Target: a cyclic nucleotide-binding/CBS domain-containing protein from Anaeromyxobacter, sequence MKVKVQELMTRAVWTCRADDPMSVAARVMWEHDIGAVPVLGADEKIVGIVTDRDLCMSAYFTGEPLAAIPVEHAMSKVVFTIEPAHTVGEAEQLMRSKRVRRLPVVDAGKLVGMITLGDLARAAHTHKAVAASDVNAAFAAVVEPRRAPEAAAA
Binder: a nanobody, numbered sequentially along the chain shown, starting from QVQLVESGGGLVQAGDSLRLACAASGITISDYVMGWFRQAPGKEREYIARIYNIGNIKYYADSVKGRYTISRDNAKNTAYLQMNSLKPEDTANYYCAARRLFRDVGSGEPLIYWGQGTQVTVSS

Predicted structure:
Amino acid sequence: MKVKVQELMTRAVWTCRADDPMSVAARVMWEHDIGAVPVLGADEKIVGIVTDRDLCMSAYFTGEPLAAIPVEHAMSKVVFTIEPAHTVGEAEQLMRSKRVRRLPVVDAGKLVGMITLGDLARAAHTHKAVAASDVNAAFAAVVEPRRAPEAAAA
Amino acid sequence: QVQLVESGGGLVQAGDSLRLACAASGITISDYVMGWFRQAPGKEREYIARIYNIGNIKYYADSVKGRYTISRDNAKNTAYLQMNSLKPEDTANYYCAARRLFRDVGSGEPLIYWGQGTQVTVSS
């Protein structure tokens, strides 16, 4: 595959800190039509990712307003990332195997972009080097039901 | 050139109030999370208050919650910190800061812009 992640990734990325309220993350998600926000620490390094599902479940589980819950309470600290020089096929495979819809793109530990399953799907519509069947296989893996109540995925 | 200029510091008595201002140039503060840090002699810089550029959301450290109020006036490109019921332990240099939530990581912009600080001294 000749298409690289850096060719399809979004370079301008909305972010937050671990100690920001979840209401900040929710507002960013709503205003900018995104479902996940990378969480940054010192030196622009990624320390987590928080999704709209994380926010929803935090409000349900705690009964607290999102303004009272810091992002770190529910963010995923195990963050699967990819590098800008990796191929789109490698990104697709990682999304499929880890059942994630979004990959922060990191270079030397620093966030440089985001690539999403939606980006791959749009690229498959306009880019011959991105196969629609590969994107569909990744989507099928991401949405596959899990056994018993652990079926949530980022 | 980005500049954040703090004003309103000074010497006051315990129980008094002060209002700090942070006048910005070179940026439009409506695009930024505006914040206040303080640093007492021999201590690390403490992030005490911030006001987000979305939803007018505010955050305060426990050390100042209930006593300090952050605000912004986008038309004047100025952020404010109202400090009530001041205590001697509030004595510090107070710094204004500006941070973007939205980042173009290729732009070379710093993560945080800093002011030069204004001294607040609270005597008993």
The structures and the binding outcomes below are all computed; no affinity measurement backs any of them.

## Round 1: R103Y

Residue 103 sits in CDR3, the longest of the nanobody's binding loops. What happens when its arginine becomes a tyrosine?

Result: R103Y is predicted to strengthen binding, and it becomes the new template. The starting design has no reliably placed complex, so there are no old contacts to compare. With Y103, the nanobody settles on the target, and the backbone of residue 103 hydrogen-bonds with the backbone of the target's V13. That bond doesn't involve the new side chain, so the contacts don't show why tyrosine helps.

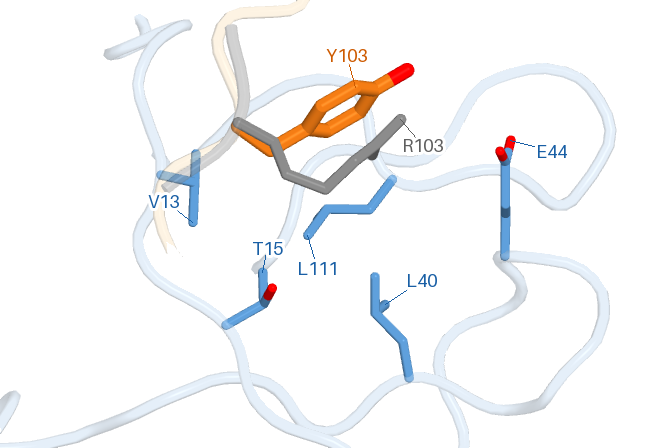
Close-up of R103Y, with the old side chain in gray, the new one in orange and target residues V13, T15, L40, E44 and L111 in blue. Here and below, any dashes link polar atoms that lie close in one sampled model; the text counts only contacts that most of the models share.

## Round 2: Y59P

Y59 lies at the far end of CDR2. How does the template take a proline there?

Result: Y59P is predicted to weaken binding by a wide margin, so the template keeps Y59. The tyrosine has no lasting contact with the target, yet replacing it costs the prediction its trusted placement of the nanobody. No lost contact explains this. Proline is unusually rigid, so the harm may come from within the nanobody itself, though that is only an inference.

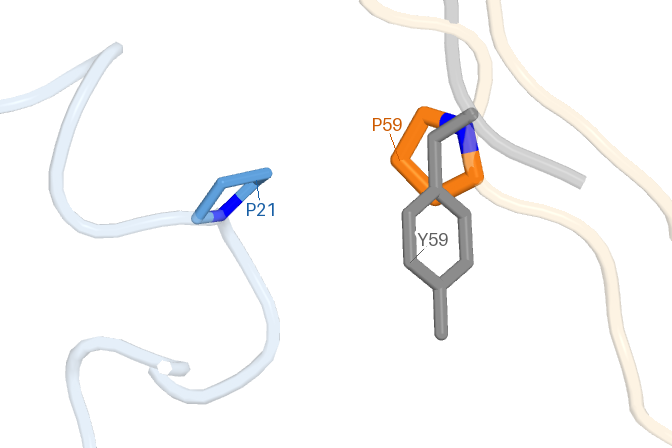
Close-up of Y59P, with target residue P21 drawn.

## Round 3: F102Y

F102 is next to the tyrosine at 103 in CDR3. Does adding a single hydroxyl, as F102Y does, change the outcome?

Result: The replacement comes out behind in the prediction, and F102 stays. In the template, the phenylalanine rests against A12 and W14 in a loop of the target. With Y102, the complex can no longer be placed with confidence. Both side chains are aromatic and similar in size, so the likely problem is a polar group arriving in a greasy contact.

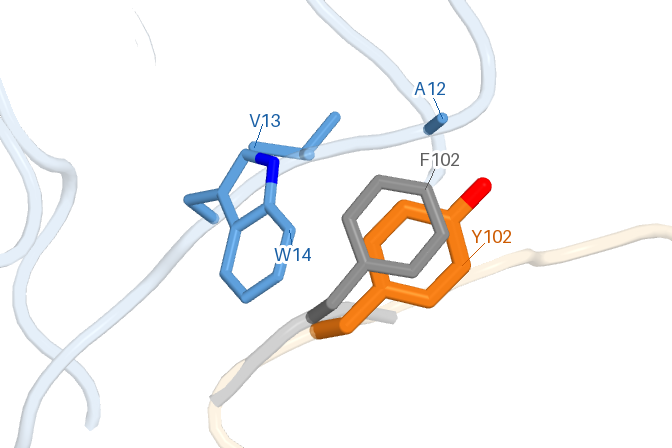
Close-up of F102Y, with target residues A12, V13 and W14 drawn.

## Round 4: L111K

L111 of the binder sits near the end of CDR3. What does a positively charged lysine do in its place?

Result: L111K is expected to be a much weaker binder, so the leucine is kept. In the template, L111 lies against the target's E44, and its backbone hydrogen-bonds to that same residue. The variant yields no dependable complex. A lysine might seem a natural partner for a glutamate, but opposite charge alone evidently doesn't rescue this position in the prediction. Losing the greasy side chain is a plausible cause.

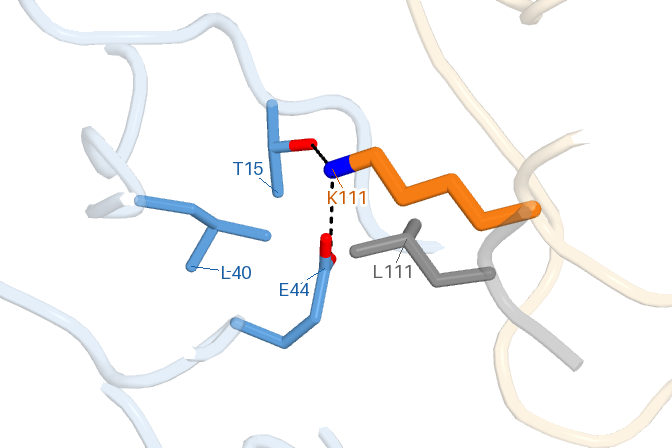
Close-up of L111K, with target residues T15, L40 and E44 drawn.

## Round 5: G55V

G55 is in the middle of CDR2 and has no side chain to offer. Does giving it one, with G55V, make a difference?

Result: Binding is predicted to be about the same, and the template doesn't change. G55 makes only slight contact with the target's R27, whereas V55 rests against both V24 and R27 on a helix. Nearby, the backbone of I54 gains a hydrogen bond to R27. Against that, R50 loses its salt bridge with D20, I57 its contact with V24, and D104 its contact with A12. The gains and losses plausibly offset each other.

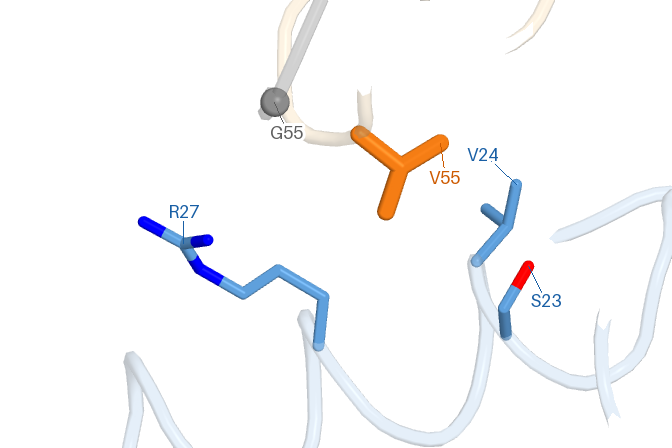
Close-up of G55V, with target residues S23, V24 and R27 drawn.

## Round 6: L101I

L101 is in the first half of CDR3. Can isoleucine, which has the same number of atoms, stand in for it?

Result: L101I is predicted to destabilize the complex severely, and L101 stays in the template. The leucine packs against W14 and V24, while its backbone hydrogen-bonds with T15. With I101, no trustworthy complex remains. Size and greasiness are nearly identical, so the difference in shape is the likelier culprit, but the contacts don't show how it acts.

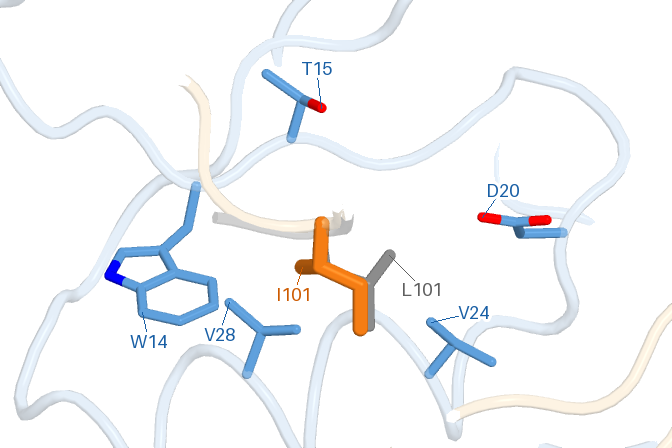
Close-up of L101I, with target residues W14, T15, D20, V24 and V28 drawn.

## Round 7: L101M

The same CDR3 position now receives methionine, a longer and more flexible side chain. How does L101M compare with leucine?

Result: This replacement comes out ahead in the prediction, and M101 joins the template. The backbone hydrogen bonds with T15 are kept. The side chain still packs on W14 and V24, and it now reaches C16 and V28 as well. The extra length probably lets it cover more of this greasy patch.

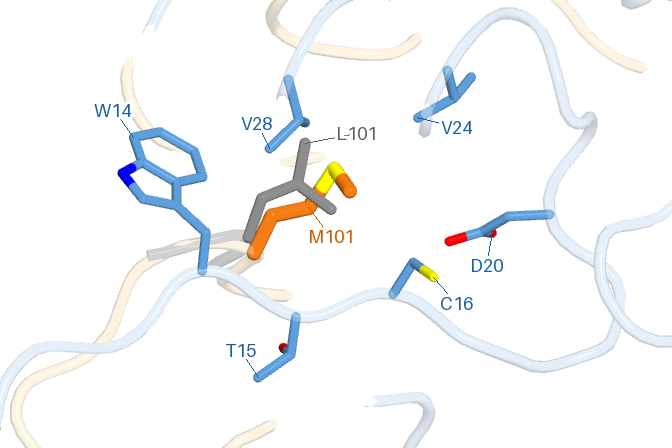
Close-up of L101M, with target residues W14, T15, C16, D20, V24 and V28 drawn.

## Round 8: R50Y

R50 sits at the start of CDR2. What follows when its positive charge gives way to a tyrosine?

Result: R50Y is expected to be a far weaker binder, so the arginine stays. In the template, R50 forms a salt bridge with the target's D19, and its side chain also hydrogen-bonds to the D19 backbone. The variant has no convincing bound arrangement. Tyrosine is polar but uncharged, so it cannot replace the salt bridge.

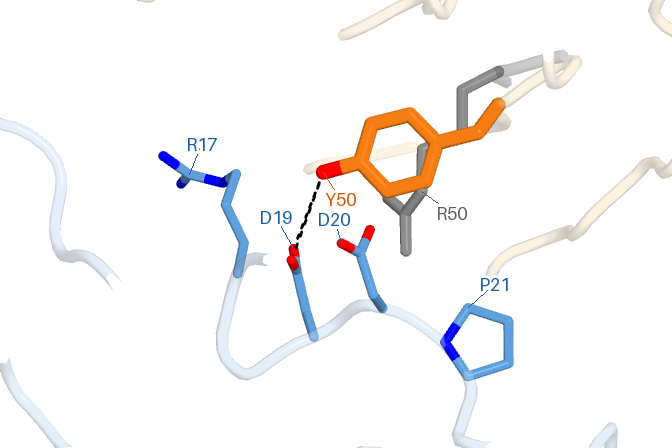
Close-up of R50Y, with target residues R17, D19, D20 and P21 drawn.

## Round 9: Y52L

Y52 is also in CDR2, two positions along from R50. Does the greasy leucine of Y52L serve as well?

Result: It is predicted to weaken binding by a large amount, and Y52 remains. The tyrosine does two jobs: it hydrogen-bonds to D20, and it packs on D20, P21 and V24. Leucine could at best do the packing, since its side chain cannot form hydrogen bonds. The interface is no longer resolved with any confidence.

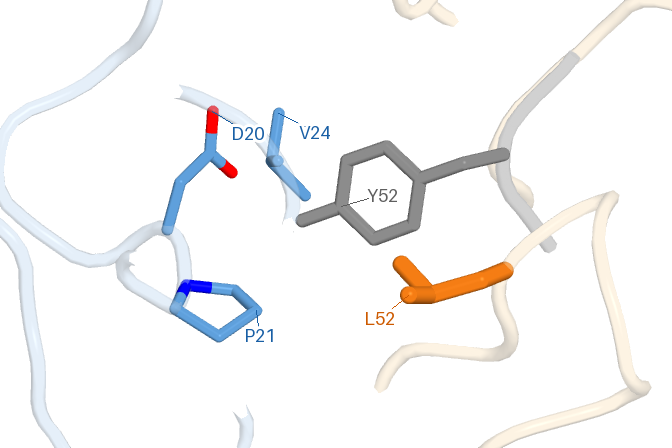
Close-up of Y52L, with target residues D20, P21 and V24 drawn.

## Round 10: Y52R

Position 52 is tried again, this time with arginine. How does Y52R fare beside an acidic target residue?

Result: Y52R is predicted to destabilize the complex, again by a wide margin, and the template is unchanged. Arginine can form hydrogen bonds and carries a charge opposite to D20's, yet the prediction finds no firm placement. Along with the leucine result, this suggests that tyrosine's mix of aromatic surface and polar group matters here, and that neither half is enough.

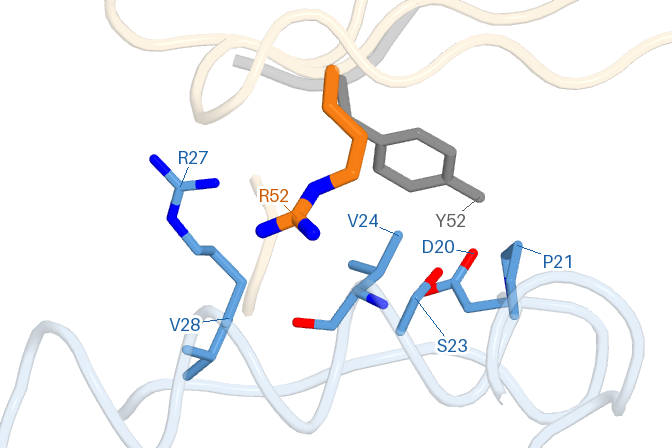
Close-up of Y52R, the variant laid onto the template's pose, with target residues D20, P21, S23, V24, R27 and V28 drawn.

## Round 11: I57W

I57 lies in the later part of CDR2. Is there room for the much larger tryptophan of I57W?

Result: The replacement comes out far behind in the prediction, and I57 is retained. The isoleucine packs on the target's V24, a modest greasy contact. With W57, the complex loses its well-defined pose. Tryptophan is greasy too, so its bulk is the more likely problem.

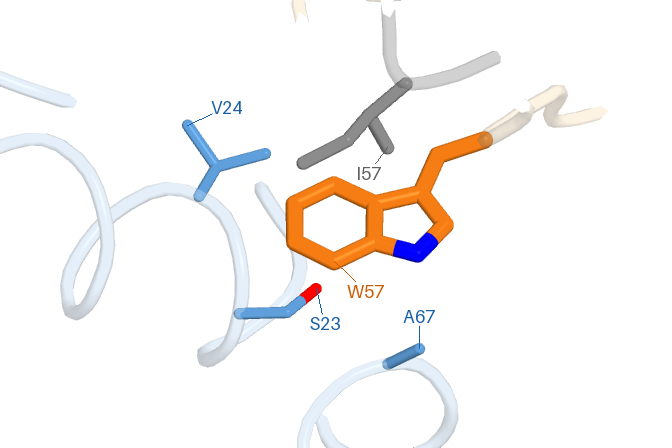
Close-up of I57W, with target residues S23, V24 and A67 drawn.

## Round 12: R50I

Position 50 in CDR2 comes up again. What does isoleucine do there?

Result: R50I is predicted to weaken binding greatly, so R50 stays in place. The arginine's salt bridge and hydrogen bond with D19 have no substitute in a purely greasy side chain, and no reliable complex emerges. An acidic neighbor left without a partner is a reasonable explanation.

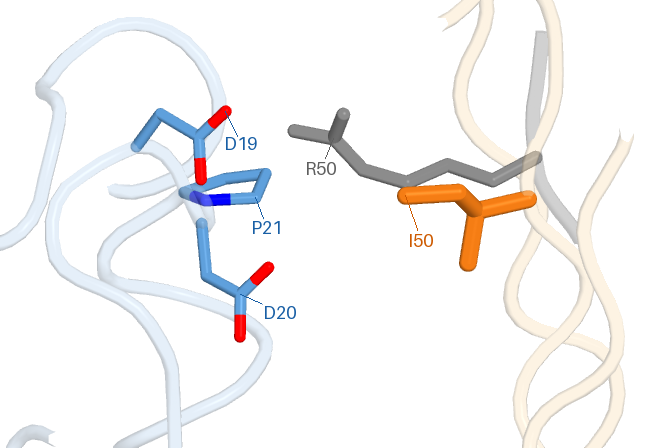
Close-up of R50I, with target residues D19, D20 and P21 drawn.

## Round 13: R50L

Leucine is greasy like isoleucine but branches differently. Does R50L change the picture?

Result: It doesn't: R50L is also expected to be a much weaker binder, and the template stays as it is. The same contacts with D19 are at stake, and once more the bound pose is lost. Tyrosine, isoleucine and leucine differ in shape and polarity, but all lack arginine's charge.

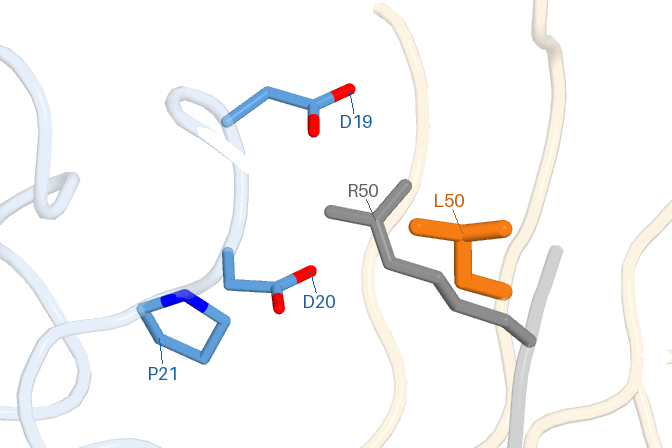
Close-up of R50L, with target residues D19, D20 and P21 drawn.

## Round 14: I112D

I112 follows L111 at the end of CDR3. What does a negatively charged aspartate bring in its place?

Result: I112D is predicted to stabilize the complex, and D112 is carried forward. The isoleucine has no lasting contact with the target, so little is given up. The aspartate forms a salt bridge with the target's R17, and this pairing of opposite charges is the likely source of the gain.

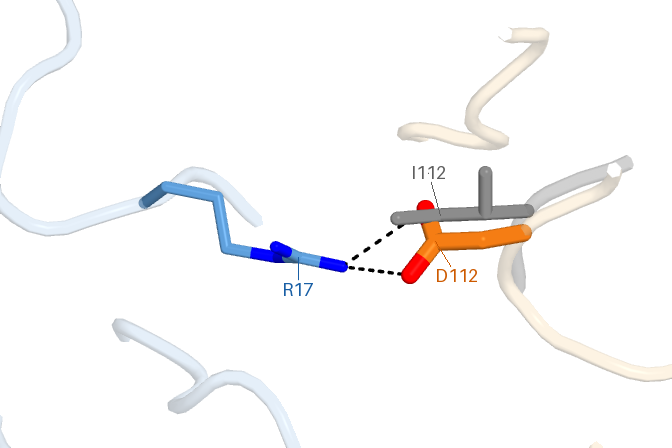
Close-up of I112D, with target residue R17 drawn.

## Round 15: Y103F

The tyrosine at position 103 now loses its hydroxyl. How much does Y103F alter?

Result: Very little: the two are predicted to bind about equally well, and the template keeps Y103. The backbone bond with V13 persists, as does packing on E44 and L111 of the target. The hydrogen bond to E44 disappears, along with the contact with L40. The hydroxyl therefore seems to add little to the predicted binding.

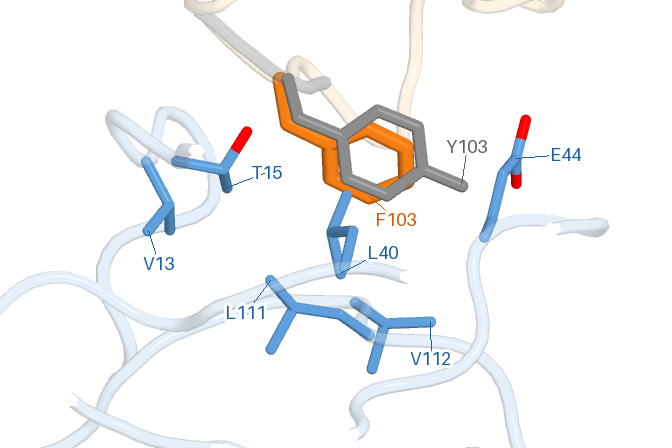
Close-up of Y103F, with target residues V13, T15, L40, E44, L111 and V112 drawn.

## Round 16: V105A

V105 is a small greasy residue in the middle of CDR3. What if it is trimmed to alanine?

Result: V105A comes out ahead in the prediction and enters the template. Both the valine and the alanine pack on V112, in a strand of the target, so the listed contacts don't explain the gain. A smaller side chain may simply fit better, but that remains a guess.

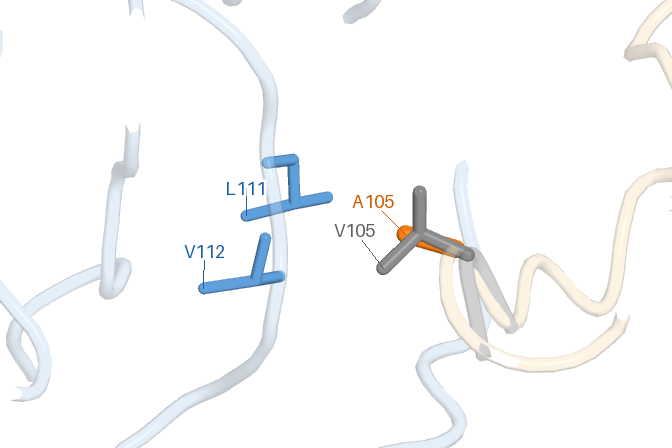
Close-up of V105A, with target residues L111 and V112 drawn.

## Round 17: Y103Q

Position 103 is tested once more, with glutamine, which is polar but has no ring. Does Y103Q hold up?

Result: It is predicted to weaken binding, and Y103 stays. The backbone bond with V13 survives, and the glutamine side chain hydrogen-bonds to the backbone of the target's L111. But the packing on L40, E44 and L111 is gone, as is the bond to E44, and D104 loses its contact with A12. Since phenylalanine holds its own here, the aromatic ring probably matters more than the polar group.

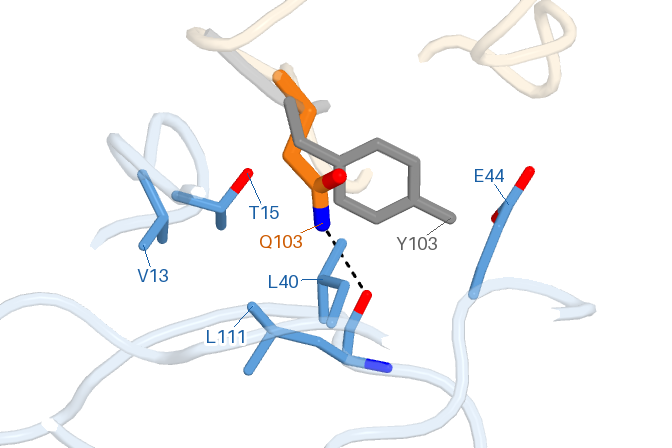
Close-up of Y103Q, with target residues V13, T15, L40, E44 and L111 drawn.

## Round 18: M101I

Isoleucine returns to position 101, now replacing methionine. Does the updated template tolerate it?

Result: M101I is predicted to destabilize the complex by a wide margin, so M101 stays. This time a pose survives, and the backbone bonds with T15 with it. The side chain still packs on W14 but loses C16 and V24. Elsewhere, I54 lets go of V28, and Y103 loses its hydrogen bond to E44. Reduced greasy contact is a likely part of the reason.

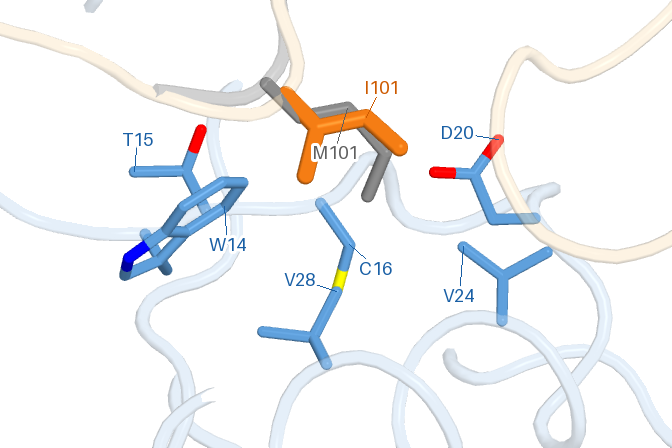
Close-up of M101I, with target residues W14, T15, C16, D20, V24 and V28 drawn.

## What this target wants from a binder

The best design carries R103Y, L101M, I112D and V105A, and is predicted to bind far more strongly than the start: QVQLVESGGGLVQAGDSLRLACAASGITISDYVMGWFRQAPGKEREYIARIYNIGNIKYYADSVKGRYTISRDNAKNTAYLQMNSLKPEDTANYYCAARRMFYDAGSGEPLDYWGQGTQVTVSS

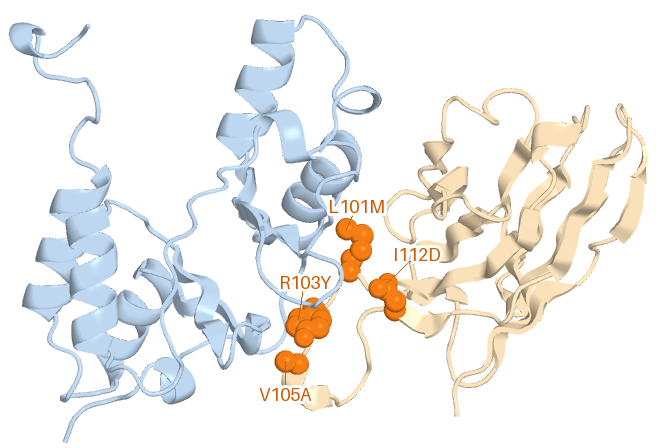
The whole final complex, with the target in pale blue, the binder in pale orange and the side chains that differ from the start as orange spheres.

In CDR2, the predictions favor a positive charge at position 50 to pair with the target's D19; all three uncharged replacements fail badly. Position 52 calls for tyrosine, which combines packing with a hydrogen bond to D20, and neither leucine nor arginine replaces it. Position 57 suits a mid-sized greasy residue against V24, not a tryptophan. Proline at 59 is best avoided, even though that residue doesn't touch the target.

In CDR3, position 101 favors a long, unbranched greasy side chain over W14, C16 and V24. Methionine beats leucine, and isoleucine fails in both templates. Position 102 favors phenylalanine against A12, V13 and W14, without an added hydroxyl. Position 103 favors an aromatic ring, with or without its hydroxyl. Alanine is preferred to valine at 105, for reasons the contacts leave open. Leucine suits 111, beside E44, where lysine does not. An aspartate at 112 adds a salt bridge with R17.

The broader lesson is to match charge where a clear partner is available, as at 50 and 112, but not to expect charge alone to replace a well-packed side chain, as the failures at 52 and 111 suggest.